# Side chains at the interface of a minibinder and a DUF6275 protein

The surface this binder covers is mostly β-sheet, with exposed aromatic side chains, several lysines and loops around its rim. It belongs to a DUF6275 family protein from Veillonella caviae. The 75-residue minibinder lays helices across the sheet and pairs a short strand with its edge. All structures and binding effects described here are computed predictions, not experimental observations.

Target sequence: MTNQAGLIAQVESIAKNVYISELGYAVTDVTPDNLYLVWFSKTLQNWKALVSGKNVGEYLEITHNGDKGETYIDVYLKRMNVVIKDGEDYASLEG

Starting binder: GEKEVFEELKAIFYRILKNSPIADKMNDSQMEFHAASMANFIVDAYKNGQGEKVEPAYAKSEEDKKKIREIAAKV

In silico complex, binder last:
Amino acid sequence: MTNQAGLIAQVESIAKNVYISELGYAVTDVTPDNLYLVWFSKTLQNWKALVSGKNVGEYLEITHNGDKGETYIDVYLKRMNVVIKDGEDYASLEG
Amino acid sequence: GEKEVFEELKAIFYRILKNSPIADKMNDSQMEFHAASMANFIVDAYKNGQGEKVEPAYAKSEEDKKKIREIAAKV
């Protein structure tokens, strides 16, 4: 059965495996209590989800293209957080 | 029109992201990008006559699900 609840469970399983196998997290970092699903939406055979966790740095977009039978996992990270105070410019931060 | 529907949906999805723990991992550009992406996913379904097949699962808000359906139906 590919109902929404079953797909959400699959999404969580995919996320756990990606965090452990591809991103190097410990199993204890990706328990059900630590992972969270921001949203999930399904239209027929296509669905997408946004997932992250309390003890991980990355968030994942997981997208299923049912026409191709493919699932994509896009791993996102905020690359940089730069604070520029009034009176500074960006070039001085590089030096 | 379709653009107005998209913008209303994007605003709702942006709010959902902003109120979620995931917001700590995103800048404003990333939030806008993912909100736009979900809004497009919904608009595309309604444009193609498949709105009845949309099964959104936002955090626990049935009010948001209802609002999204009402807005999207204007496509």

Each variant is compared with the parent sequence, the best design up to that point. Substitutions always refer to the binder.

## The second helix, the strand and the loops

P21Y/I22D/E55T scores far below the starting design. No reliable pose emerges, so only the original contacts offer clues. In the binder's second helix, Pro21 rests on target Tyr36, and Ile22 sits among target Tyr36, Val38, Leu50, Ser52 and Tyr59. In its strand, Glu55 forms a salt bridge with target Lys42. Putting a charge into a largely nonpolar patch and removing an ion pair could both be costly.

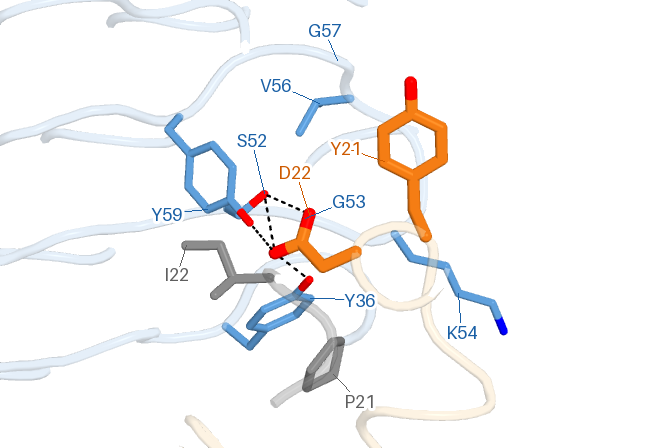
I22D and P21Y near target Tyr36, Ser52 and Tyr59, with old side chains gray, new ones orange and target residues blue. Only one of the repeated predictions is pictured each time, with dashes for its possible hydrogen bonds; some don't hold up in repeat predictions, and the text doesn't count them.

P56L gives a better predicted binder and becomes the parent sequence. The strand's proline only grazes the target, whereas leucine packs against target Trp39 and Ser41. Binder Tyr58 and Ile68 also reach Trp39, while Leu17 and His34 lose touch with it. Leucine probably helps by covering more surface, and perhaps by freeing the strand from proline's backbone constraints.

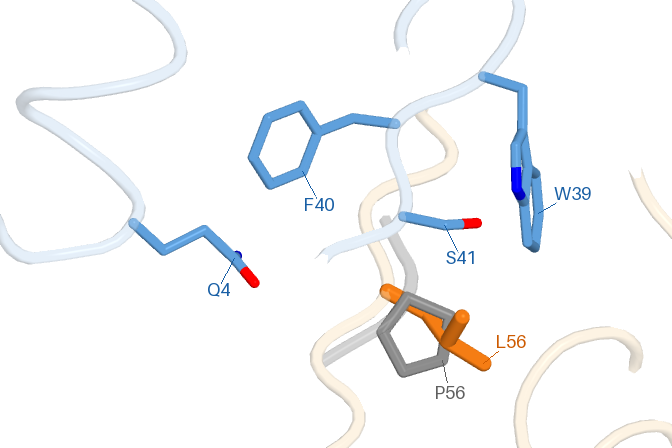
P56L beside target Gln4, Trp39, Phe40 and Ser41.

N27Y/Q50L/A59S scores above its parent, and all three substitutions are carried forward. Each lies in a binder loop. Asn27 hardly reaches target Lys78, but tyrosine lies against Lys78, Met80 and Asn81 and hydrogen-bonds to the Met80 backbone. Binder Leu50 keeps glutamine's contact with target Leu44 and adds Thr43, while binder Ser59 just brushes target Leu37. The tyrosine makes the most visible difference, though its contribution is not isolated.

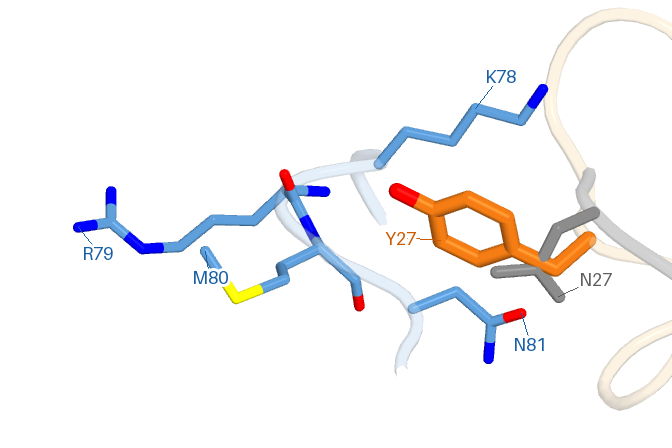
N27Y beside target Lys78, Arg79, Met80 and Asn81.

I22W/A45L is a far poorer predicted binder, with no dependable placement on the target. In the parent, binder Ile22 fits against target Val38, Ser52 and Tyr59 and makes a backbone hydrogen bond to Tyr36, while Ala45, in the third helix, touches target Thr43. Both replacements add bulk where the proteins already meet, so crowding is a plausible cause.

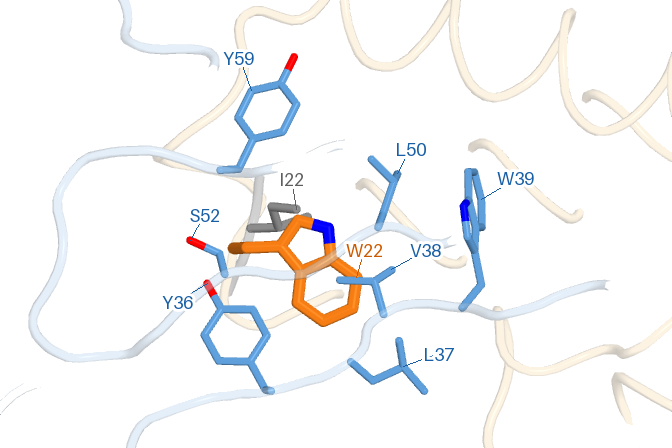
I22W overlaid on the parent's pose, near target Tyr36, Val38, Leu50 and Tyr59.

P21E/S37T/E55F also scores far below the parent. Binder Glu21 adds a hydrogen bond to target Tyr36, but Thr37, in the third helix, only packs on target Lys48 where serine hydrogen-bonded to it. Binder Phe55 retains the backbone pairing with target Lys42 and trades the salt bridge for packing on Gln4, Ile8 and Phe40. The new contacts apparently cannot make up for the polar ones lost at the lysines.

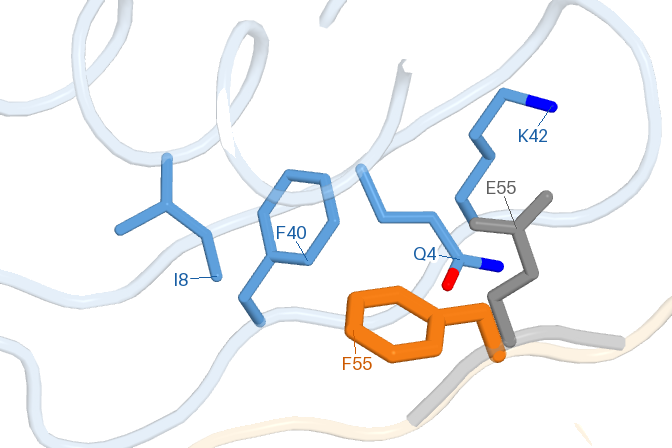
E55F among target Gln4, Ile8, Phe40 and Lys42.

## The middle of the sheet

F41I/Y58F scores above the parent and takes its place. In the binder's third helix, Phe41 spreads over target Ser41, Lys42, Thr43, Asn46 and Lys48, whereas isoleucine touches only Lys48. On the strand, Phe58 packs on target Trp39 as tyrosine did, and neighbouring Ser59 gains a hydrogen bond to the backbone of target Leu37. The smaller side chains may let the strand settle better, but the contacts do not clearly explain the gain. More contact is not always an advantage.

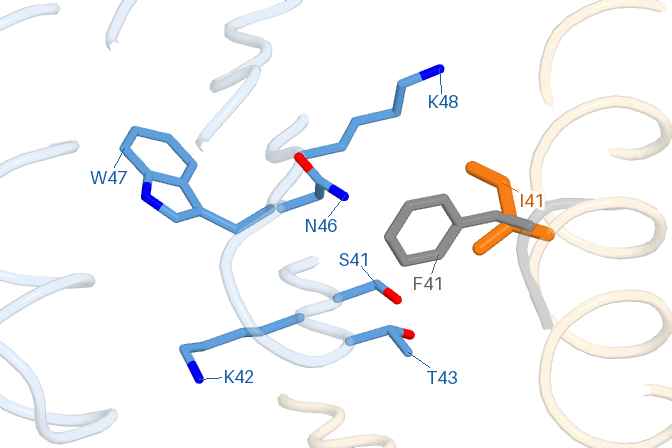
F41I beside the target stretch from Ser41 to Lys48.

## Binder position 27 and the target's C-terminal loop

F13H/M26L/Y27L is a poorer predicted binder than the parent. His13, in the binder's first helix, still meets target Trp39, though with a more polar ring. Binder Leu26 keeps methionine's contact with target Tyr59 but not with Leu50. Binder Leu27 still touches target Lys78 and Asn81, yet loses the packing on Met80 and the hydrogen bonds that Tyr27 makes in this parent to the Arg79 and Met80 backbone. Any of these changes could contribute.

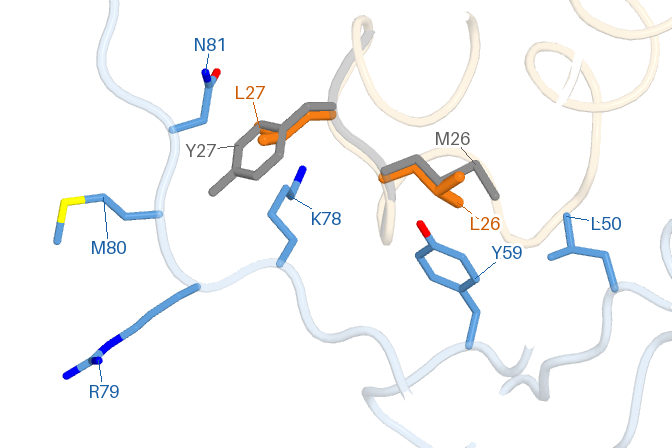
Y27L and M26L near target Leu50, Tyr59 and Lys78 to Asn81.

Y27T/S59A falls far below the parent, and its pose is too uncertain to interpret. Threonine is probably too short to cover the target loop as binder Tyr27 does, and alanine lacks the hydroxyl with which binder Ser59 can bond to the backbone of target Leu37. The variant may therefore loosen two separate anchors at once.

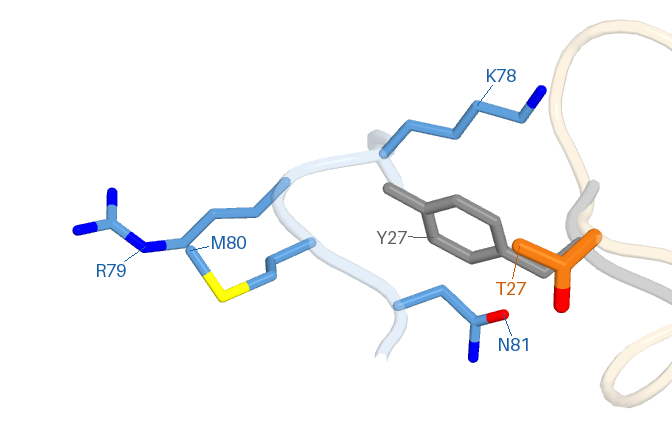
Y27T overlaid on the parent's pose, beside target Lys78 to Asn81.

Y27F/L56Y/A57L likewise scores far below the parent. Binder Phe27 packs along target Lys78 to Asn81 but makes no hydrogen bonds there. On the strand, Tyr56 stays on target Ser41 and adds a backbone hydrogen bond to Gln4, while Leu57 keeps its backbone pairing with target Phe40 but packs on Ile8 instead. Binder Asp24 and Ser37 lose their hydrogen bonds to target Lys78 and Lys48. The missing hydroxyl and the bulkier strand are both suspects.

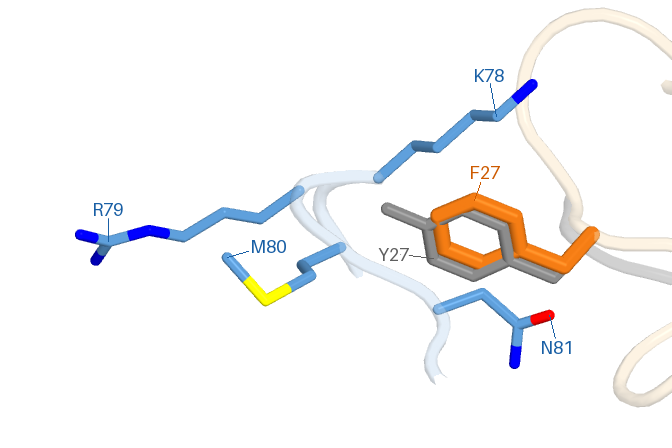
Y27F against target Lys78, Arg79, Met80 and Asn81.

Y27F/M38H/I42L is a far poorer predicted binder too. In the third helix, His38 keeps methionine's packing on target Trp39 and Ser41 and adds a hydrogen bond to Ser41, while Leu42 loses isoleucine's faint contact with that serine. Binder Phe27 again packs without bonding, and the bonds from Asp24 and Ser37 again disappear. The repetition suggests that the tyrosine hydroxyl matters, although Y27F is never tested alone.

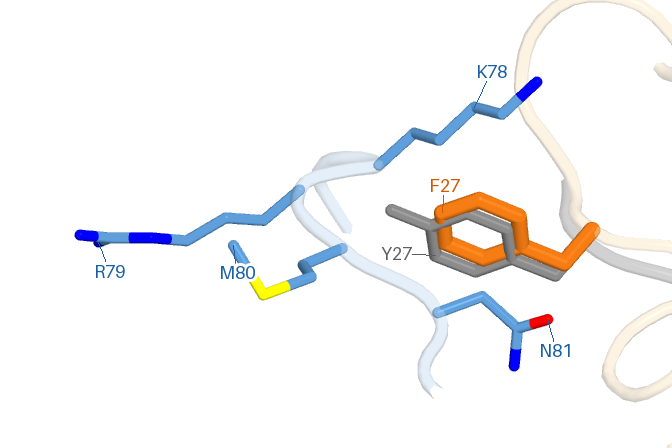
Y27F alongside the target loop from Lys78 to Asn81.

## Polar and charged positions

D24E/K25R/Q30R scores below the parent. In the binder's second helix, Glu24 lacks the backbone hydrogen bond that Asp24 makes to target Lys78. Binder Arg25 preserves lysine's bonds to the backbone of target Gly53 and Val56 but drops the one to Ser52. In the third helix, Arg30 only skims target Tyr59, to which glutamine hydrogen-bonds. Even substitutions that conserve charge can alter bonding geometry.

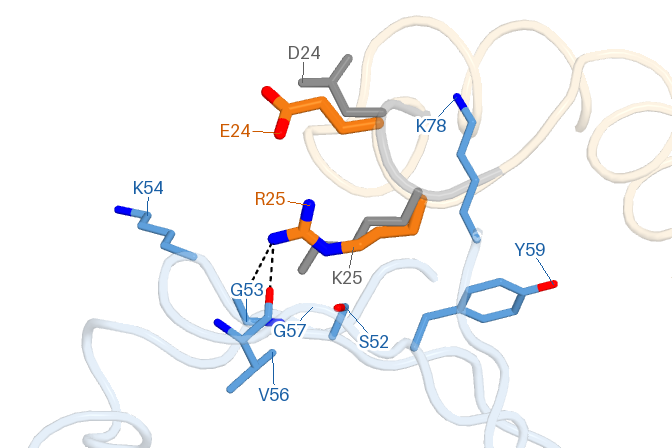
K25R and D24E near target Ser52, Gly53, Val56, Tyr59 and Lys78.

M38D alone makes a far poorer predicted binder. Aspartate gains a hydrogen bond to target Trp39 and a salt bridge with Lys48, but gives up methionine's packing on Ser41. Binder Leu17 also leaves Trp39, and Met26 leaves target Leu50. A carboxylate must shed water to enter this nonpolar neighbourhood, and its new bonds probably fail to repay that cost.

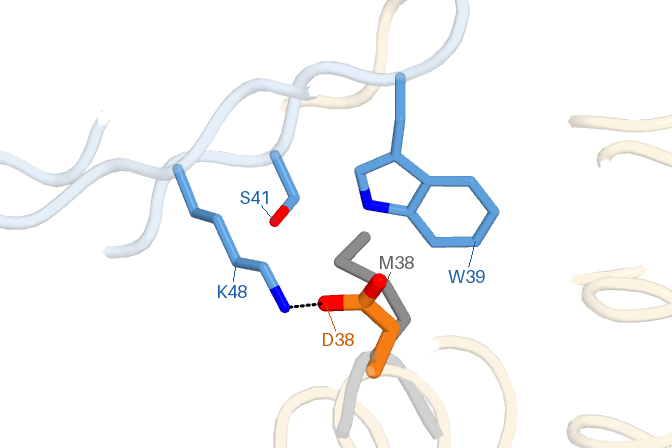
M38D among target Trp39, Ser41 and Lys48.

E55M scores below the parent. Methionine maintains the strand's backbone pairing and packs on target Gln4, Phe40 and Lys42, but cannot form glutamate's salt bridge with Lys42. With no other substitution present, this is good evidence that the ion pair is worth more here than extra nonpolar contact, in line with the threonine and phenylalanine variants.

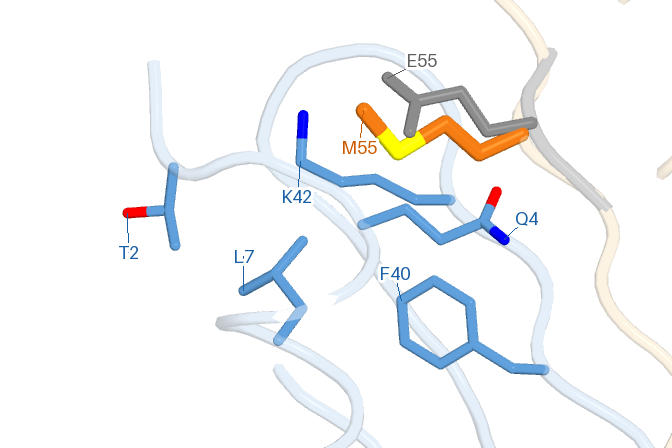
E55M near target Gln4, Phe40 and Lys42.

Q30R on its own scores far below the parent. The hydrogen bond to target Tyr59 disappears, and binder His34 no longer packs on target Tyr76. Glutamine's shorter, neutral side chain seems to suit this spot. The drop is larger than with D24E/K25R/Q30R, a difference the contacts do not explain and a warning that effects need not add up.

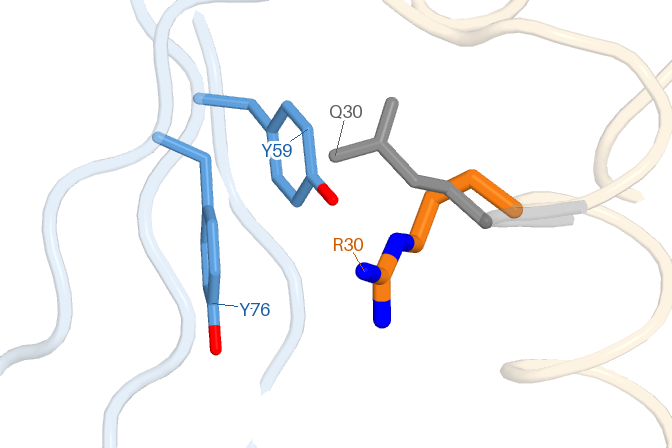
Q30R beside target Tyr59 and Tyr76.

## Around target Trp39 and Ser41

F13Y/I42L/A45L is a far poorer predicted binder. Binder Tyr13 packs on target Trp39 as phenylalanine does, Leu42 has no lasting target contact, and Leu45, like alanine in this parent, scarcely touches target Thr43. Farther away, binder His34 loses its packing on target Tyr59 and Tyr76, and Met26 leaves target Leu50. The substitutions may disturb how the binder's helices fit together, but the cause is unresolved.

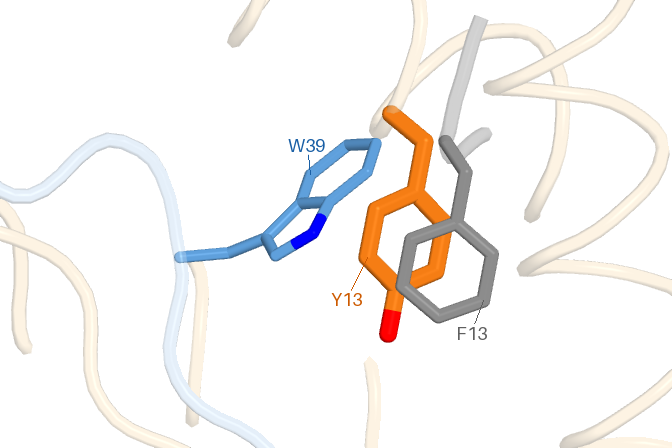
F13Y next to target Trp39.

L56R scores far below the parent and yields no trustworthy pose. Binder Leu56 sits against target Ser41, in the middle of the paired strand. Arginine would bring a long, positively charged side chain close to target Lys42. Taken with the proline and tyrosine variants, this suggests that the position prefers a medium-sized nonpolar residue.

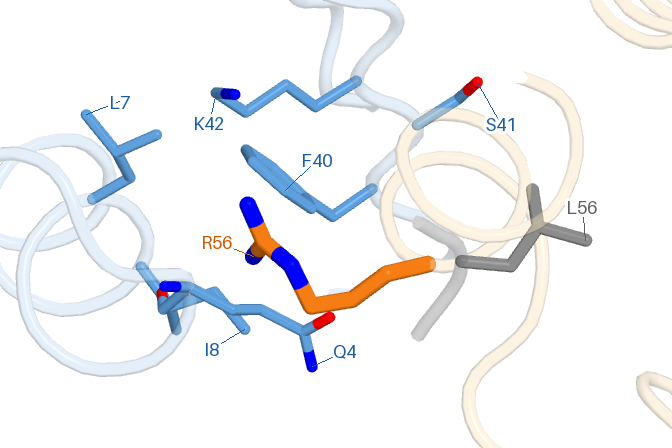
L56R overlaid on the parent's pose, near target Gln4, Phe40, Ser41 and Lys42.

A35F gives a poorer predicted binder. Despite its size, phenylalanine at this third-helix position makes only marginal contact with target Trp39, just as alanine does. Meanwhile, binder Tyr27 loses its packing on target Met80 and Asn81, and Lys25 leaves target Gly57. The ring may displace nearby parts of the binder without offering useful contact of its own.

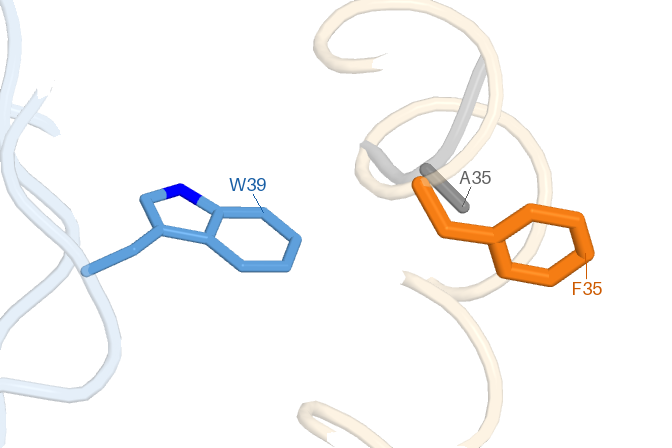
A35F next to target Trp39.

## What this target wants from a binder

The best design carries N27Y/F41I/Q50L/P56L/Y58F/A59S. It scores far above the start, and its interface is predicted with confidence.

Final binder: GEKEVFEELKAIFYRILKNSPIADKMYDSQMEFHAASMANIIVDAYKNGLGEKVELAFSKSEEDKKKIREIAAKV

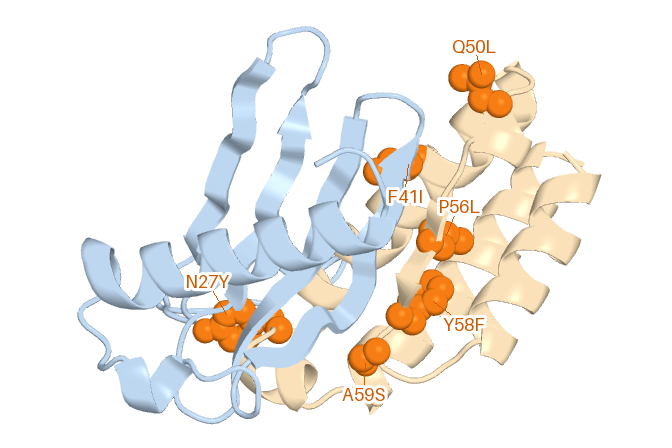
The final complex, with the target pale blue, the binder pale orange and side chains that differ from the start as orange spheres.

The predictions favor a nonpolar centre, with binder Phe13, Leu17, Met38 and Phe58 around target Trp39, Ile22 over target Val38 and Leu50, and Leu56 against target Ser41. Alongside it, the backbone of binder residues 55 and 57 pairs with target Lys42 and Phe40.

Around that centre, they favor well-matched polar groups: Glu55 for target Lys42, Gln30 and His34 for target Tyr59, Ser37 for target Lys48, and Lys25 for target Ser52 and its adjoining loop. Binder Tyr27 offers both a ring and a hydroxyl to the target's C-terminal loop. Single substitutions support the choices at positions 30, 35, 38, 55 and 56, while the rest depend on grouped changes or modelled contacts.

The predictions argue against a charge at binder position 38, arginine at 30 or 56, and a large ring at 35. Less certainly, they discourage charge or bulk at 22 and any replacement of Tyr27. On this surface, extra packing is not expected to compensate for losing a well-placed salt bridge or hydrogen bond.